The target is lipoprotein LpqN from Burkholderiales, possibly a single domain of it.

Target sequence: MFRTALASMAFALCLPVLAEELRVPLPGRDDLVIDLPAPWRAQVRRPHAELPPSVAISGPDAKALQMLITPIWPVGSAPKAPTADELRALVQAGAARARPKAVESELPLQELGAPGKTGYYFSATDRAPEPDGYKHLTQGVLGMNELRVTFTVLVNGAPQEPTAQALELLRSLRRAPATKAP

Starting minibinder: SKEKIILKYLRGSFLGQFQSAFPKWGRIDLEDLDERVEEIIERLLEKMPEIENYDDFLEVLEEILEEME

Here is the predicted structure of the unmutated complex.
Amino acid sequence: MFRTALASMAFALCLPVLAEELRVPLPGRDDLVIDLPAPWRAQVRRPHAELPPSVAISGPDAKALQMLITPIWPVGSAPKAPTADELRALVQAGAARARPKAVESELPLQELGAPGKTGYYFSATDRAPEPDGYKHLTQGVLGMNELRVTFTVLVNGAPQEPTAQALELLRSLRRAPATKAP
Amino acid sequence: SKEKIILKYLRGSFLGQFQSAFPKWGRIDLEDLDERVEEIIERLLEKMPEIENYDDFLEVLEEILEEME
Repeated sequence: MFRTALASMAFALCLPVLAEELRVPLPGRDDLVIDLPAPWRAQVRRPHAELPPSVAISGPDAKALQMLITPIWPVGSAPKAPTADELRALVQAGAARARPKAVESELPLQELGAPGKTGYYFSATDRAPEPDGYKHLTQGVLGMNELRVTFTVLVNGAPQEPTAQALELLRSLRRAPATKAP
Repeated sequence: SKEKIILKYLRGSFLGQFQSAFPKWGRIDLEDLDERVEEIIERLLEKMPEIENYDDFLEVLEEILEEME
């Protein structure tokens, strides 16, 4: 009697390659949690123990997709969540800096949001990319809790799919109670 | 200490962190980003006598960032 084998095979087909959970401790704050799709790779950098870390992420082909994520929070004992106006102002400043190098004549802000998160970004195409650089830039800020999570996404090749994947990673960011120091 | 004051201000400064965290257009160079942070800290420590409050810090930081461009 081999009837139990069919149920087991159905479970195997429903278990996709899962994202690896990456916890990023923040000084004096709850952790930032990134669900990193396989086979993407990440490197957490801490230029100083008391400064915000940055997370450098590369796709399966690092020459096709790279991104950098940096969580920032205001000074004070009770830091406030950013307003939409504050987030837009930050991204507009970045767009203004990018515009002279861009193919596009305008870099309008686009919305990036999910429950509990509000963000804005722009996308630009470098009119004269360096040989070892990236042609497509997406840059923005995502507000979550007290954090302003800055992000830069660099893409070569057709940008739509890799950029969408990066934005979906950003939508999936979470917070978790701080990891106790070892 | 002087370094802890600078780090507290720098952590809270969106302009400084935003500019130093954003890579150069078209590439991400982790060593360059780390070097930029270290250079900003060194220059702030050199200018510490000019920094009496957070507003002074912001002016000095803006000057440093312009010089590094």

The structures and binding effects described here, however plausible, are computed predictions and have not been measured.

What should we expect from L10W + L33G, compared with the starting design? Binding is likely impaired. The binder's first helix gains a bulky ring and its second loses a side chain, but neither version settles into a reliable pose, so contacts cannot tell us why.

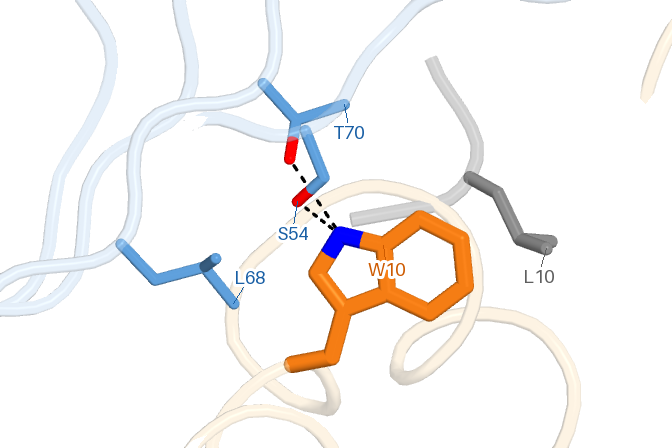
L10W near the target's Ser54, Leu68 and Thr70, with old side chains in gray, new ones in orange and target residues in blue. The close-ups each come from a single predicted structure, whose polar contacts are dashed; the description keeps to bonds found in a majority of the models.

How would L30K change engagement with the target? It is predicted to weaken it. A charge replaces a hydrophobic side chain on the binder's second helix, though the poses are too uncertain to show what either residue touches.

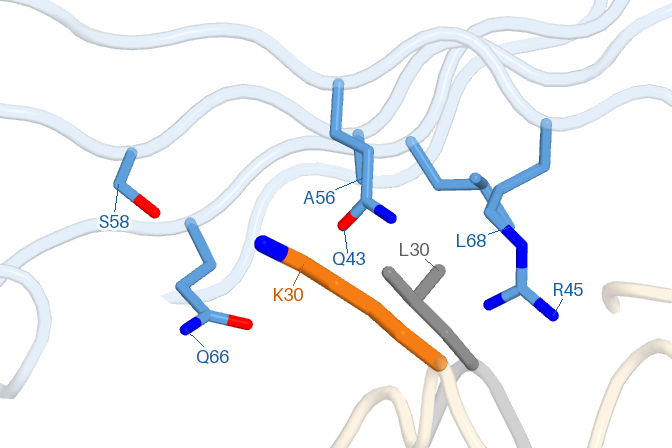
L30K near the target's Gln43, Arg45 and Leu68.

Do we keep or toss G12I? Toss it, since predicted binding worsens. Isoleucine adds branched bulk to the first helix, and the binder still has no dependable placement.

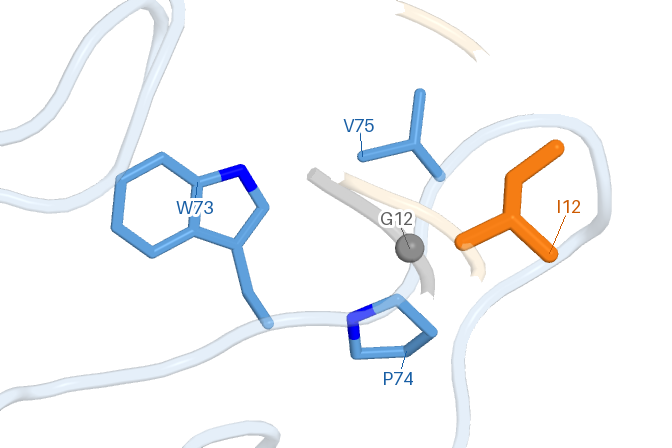
G12I near the target's Trp73, Pro74 and Val75.

What does G26L do to affinity? The prediction lowers it. Glycine allows loop conformations that leucine disfavors, which might matter, but neither pose is trustworthy.

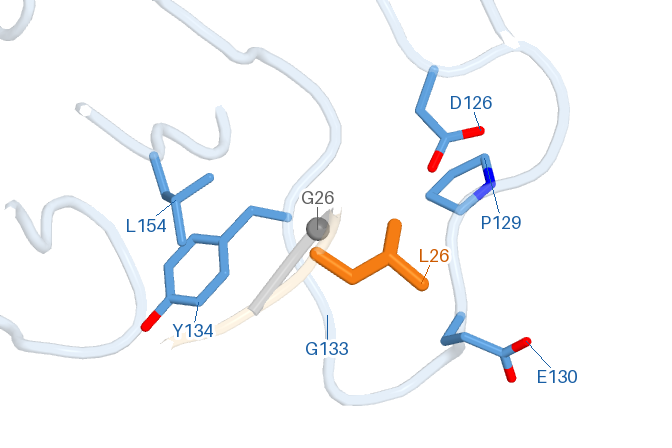
G26L near the target's Asp126, Tyr134 and Leu154.

Is K8A + W25D a poorer binder? Yes, by prediction. The first helix loses a charge and the loop trades a large aromatic for an acid. With no settled pose to explain the result, the starting sequence remains the working design.

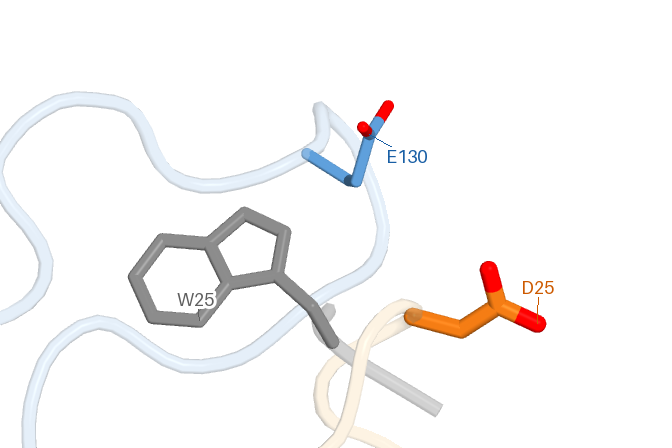
W25D near the target's Glu130.

What is the expected outcome of G12D + F14M? Binding likely improves, and this becomes the working design. A credible pose appears, with the binder's Met14 against the target's Pro52 and its Asp12 grazing the target's Val75. Flexible methionine may fit better than a rigid ring, but the two mutations share the credit.

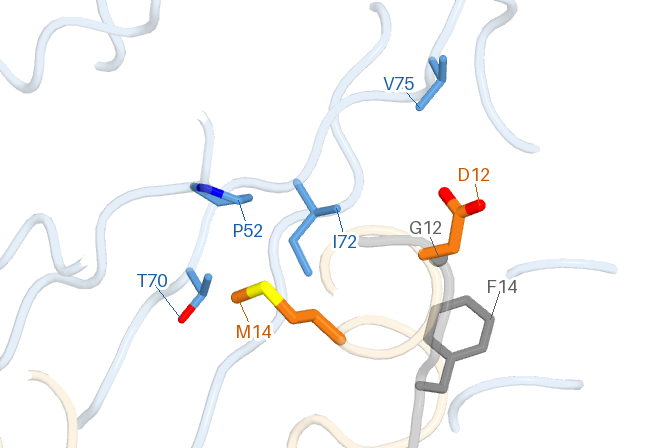
F14M and G12D near the target's Pro52, Ile72 and Val75.

How would G26F affect engagement? It weakens in the model. The binder's Gly26 makes a backbone-to-backbone hydrogen bond with the target's Tyr134, whereas the phenylalanine variant has no reliable pose. As with leucine, hydrophobic bulk seems unwelcome at this loop position.

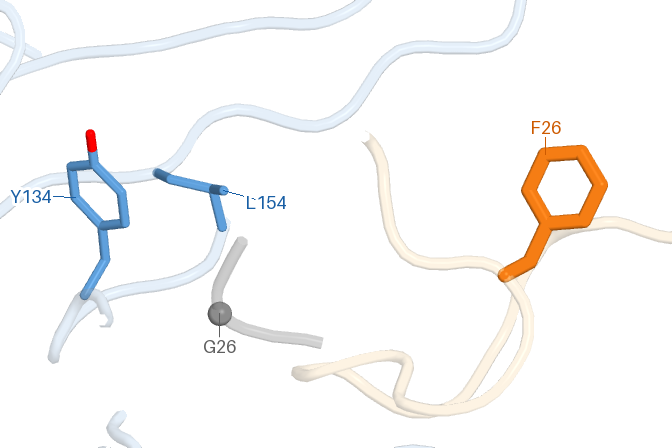
G26F near the target's Tyr134 and Leu154.

Keep or toss R27P + L33W? Keep both, as predicted binding improves. The binder's Arg27 only brushed the target's Leu154, while Pro27 rests against the target's Asp132. At binder position 33, tryptophan lightly touches the target's Pro47 as well as Ser54, which leucine already grazed.

Elsewhere, the binder's Arg11, Trp25 and Ile28 gain hydrogen bonds to the target's Trp73, Tyr134 and Gln66, respectively, while its Leu7 leaves the target's Leu51. Proline may hold the loop in a useful shape, though this trial cannot separate the mutations.

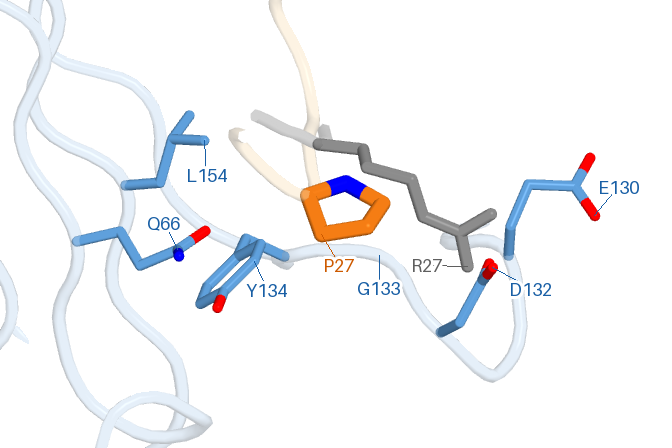
R27P near the target's Asp132, Tyr134 and Leu154.

How does L15G + G26R change affinity? It is predicted to rise, so both carry forward. The binder's Leu15 lay against the target's Ile72, Leu90 and Arg148, and glycine only skims that area. Binder position 26, however, goes from faint contacts to a salt bridge with the target's Asp132.

The binder's Trp25 also gains packing against the target's Tyr134 and hydrogen bonds to the backbone of Ala124 and Lys135, although the binder's Asp34 loses contact with the target's Arg45. A better-anchored loop may outweigh these losses, but we cannot say that glycine itself helps.

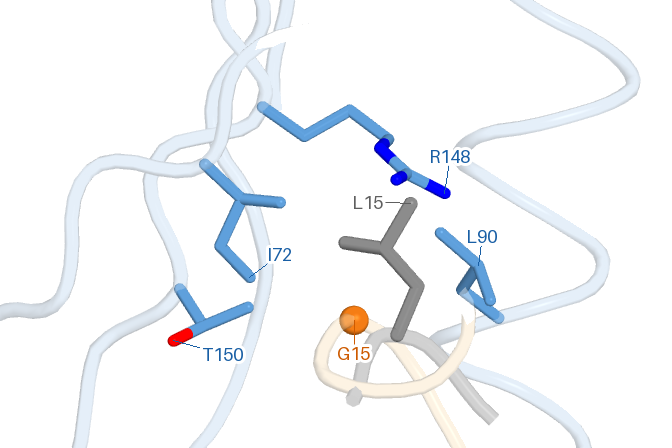
L15G near the target's Ile72, Leu90, Arg148 and Thr150.

Is D12L + I41L a poorer binder than the working design? Yes, it is modelled as poorer. The binder's Leu12 packs against the target's Val75, where aspartate only grazed Val75 and Arg148, but Leu41 loosens isoleucine's contact with the target's His48. That loosening could be the cost, as could placing a hydrophobe near an arginine.

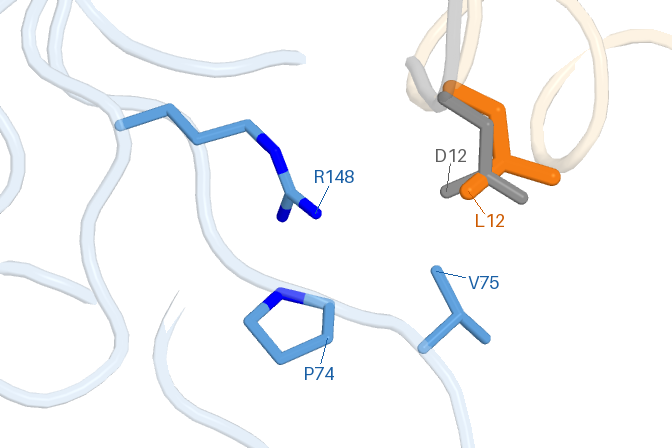
D12L near the target's Pro74, Val75 and Arg148.

What should we expect from E3K? Binding is likely impaired. The binder's Glu3 lightly touches the target's His48, while lysine finds no lasting partner, and the binder's Leu30 loses contact with the target's Ser54. Charge reversal may shift the binder, but so faint an original contact explains little.

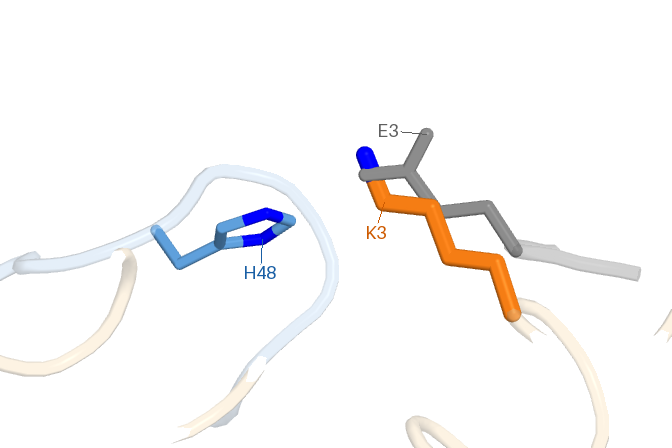
E3K near the target's His48.

How would R26W + L30Q change engagement? It is predicted to weaken it greatly. In the working design, Arg26 pairs with the target's Asp132, and Leu30 sits on the target's strand residues Gln43, Arg45, Ser54 and Ala56. The variant gives up both the charge and the hydrophobe and has no reliable pose. Either substitution could be responsible.

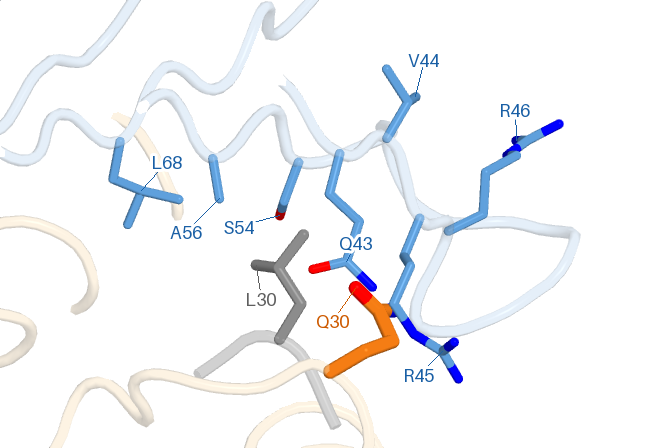
L30Q near the target's Gln43, Arg45, Ser54 and Ala56.

Keep or toss L30N + V37I? Toss it, because predicted binding is far worse. The binder's Leu30 covered that same strand patch and its Val37 met the target's Pro47, but now the pose becomes uncertain. Short, polar asparagine probably covers the patch badly, although the larger isoleucine may contribute.

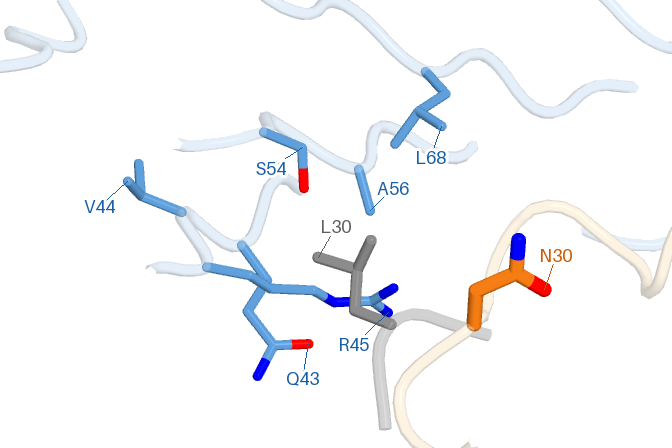
L30N near the target's Gln43, Arg45, Ser54 and Ala56.

What does R11H do to affinity? The prediction raises it, and the mutation stays. Both side chains lie against the target's Pro52, Trp73 and Val75, but in this comparison only histidine also hydrogen-bonds to the backbone of Trp73. A compact ring plausibly holds its polar group in place better than flexible arginine does.

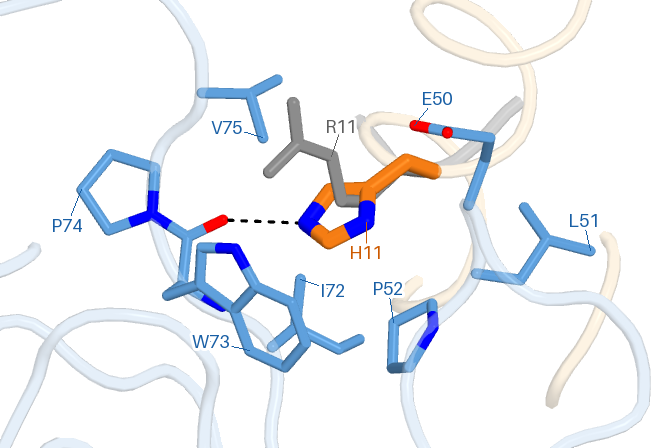
R11H near the target's Pro52, Trp73 and Val75.

Is D12S + L30M a poorer binder? No, it is predicted to be better, and it becomes the working design. The binder's Ser12 retains the hydrogen bond to the target's Arg148 that Asp12 made through its backbone. Met30 keeps leucine's contacts and also reaches the target's Leu68.

The binder's Trp33 settles against the target's Ser54 and Leu68, and its His11 gains a hydrogen bond to the backbone of the target's Glu50. Meanwhile, the binder's Phe22 and Asp34 lose contact with the target's Leu68 and Pro47, respectively. Methionine's reach is an attractive explanation, but it is not tested alone.

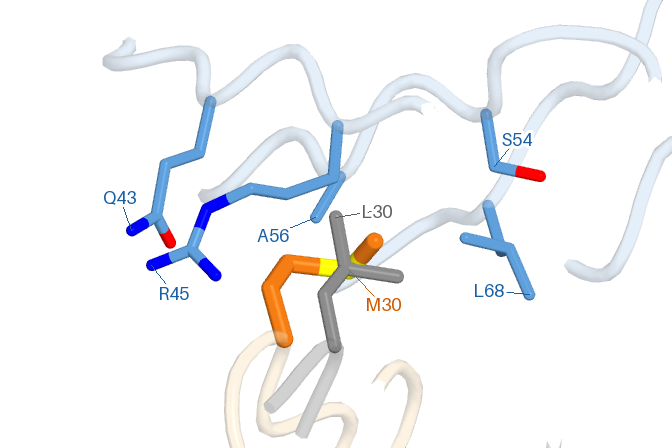
L30M near the target's Gln43, Arg45, Ser54, Ala56 and Leu68.

What is the expected outcome of S20R + W25G? Binding is likely much impaired. The binder's Trp25 nestles among the target's Lys101, Ala124 to Asp126 and Tyr134 to Leu137, whereas glycine keeps only the backbone bond to Tyr134. Arg20 still touches the target's Arg97, but loses serine's hydrogen bond and brings like charges together.

The binder's Pro23 and Trp33 also lose packing, while its Phe18 and Phe22 gain some. Emptying the tryptophan pocket is probably the larger cost, though both mutations may hurt.

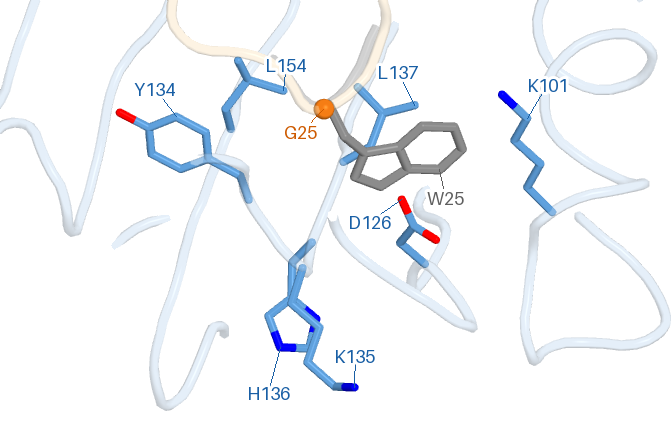
W25G near the target's Lys101, Asp126, Tyr134 and Leu137.

How would L10Y + M30V affect engagement? It weakens sharply in the model. The binder's Leu10 lay against the target's Leu51 and its Met30 spanned the strand patch, while the variant cannot be placed reliably. Valine may be too short and is less comfortable in a helix, or tyrosine may be too bulky.

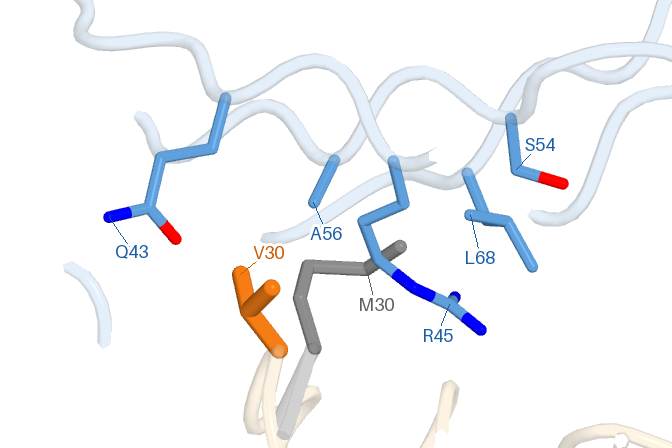
M30V near the target's Gln43, Arg45, Ser54, Ala56 and Leu68.

Keep or toss P23D + W25Q? Toss it, as predicted binding falls steeply. Binder position 23 trades packing against the target's Thr152 for a salt bridge with Arg97. The binder's Gln25 hydrogen-bonds to the target's Tyr134 and touches Leu137 and Leu154, but loses most of tryptophan's contacts, including the bonds to Ala124 and Lys135. The binder's Gln19 also leaves the target's Thr150. The new polar contacts apparently cannot make up for the lost ring and proline.

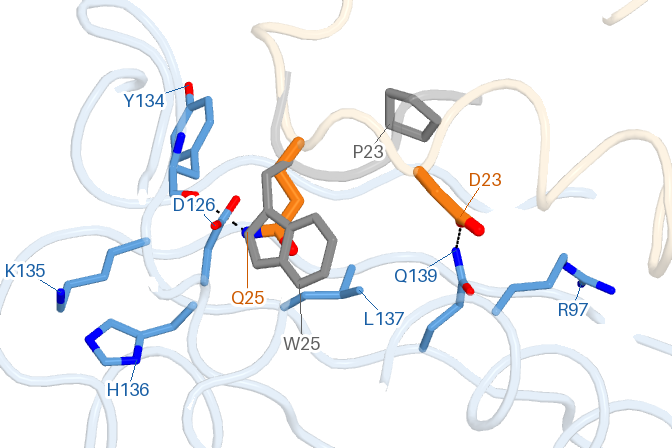
W25Q and P23D near the target's Arg97, Tyr134 and Leu137.

The best design overall carries R11H + G12S + F14M + L15G + G26R + R27P + L30M + L33W relative to the start. It has a confidently modelled interface and is predicted to bind far better.

Final sequence: SKEKIILKYLHSSMGGQFQSAFPKWRPIDMEDWDERVEEIIERLLEKMPEIENYDDFLEVLEEILEEME

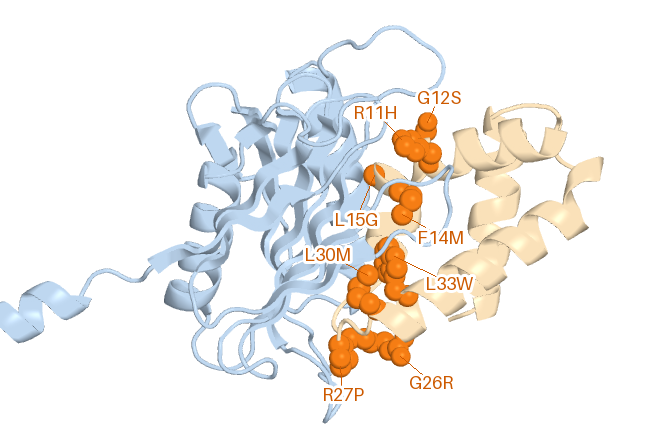
The final complex, with the target in pale blue, the binder in pale orange and side chains that differ from the start as orange spheres.

So what does this target want from a binder? In the loop, the predictions favor tryptophan at position 25, filling a pocket and hydrogen-bonding to the target's backbone, with prolines at 23 and 27 and Ile28 against the target's Gln66 to Leu68. Arginine is the favored residue at binder position 26, although its salt bridge is not among the final contacts.

On the first helix, they favor histidine at 11 for both packing and hydrogen bonding, a small polar residue at 12, and methionine at 14 against the target's Pro52 and Ile72. The binder's Gln19 and Ser20 add hydrogen bonds, and its Lys4 pairs with the target's Glu50. On the second helix, they favor a long, flexible hydrophobe at 30 beside Trp33, with Asp34 paired to the target's Arg45, and Val37 and Ile41 against the target's Pro47 and His48.

The predictions argue against replacing the binder's Trp25, placing bulky hydrophobes at 12 or 26, making 30 polar or short, and reversing the charge at 3. Because many of these mutations come in pairs, most single-position preferences remain inferences.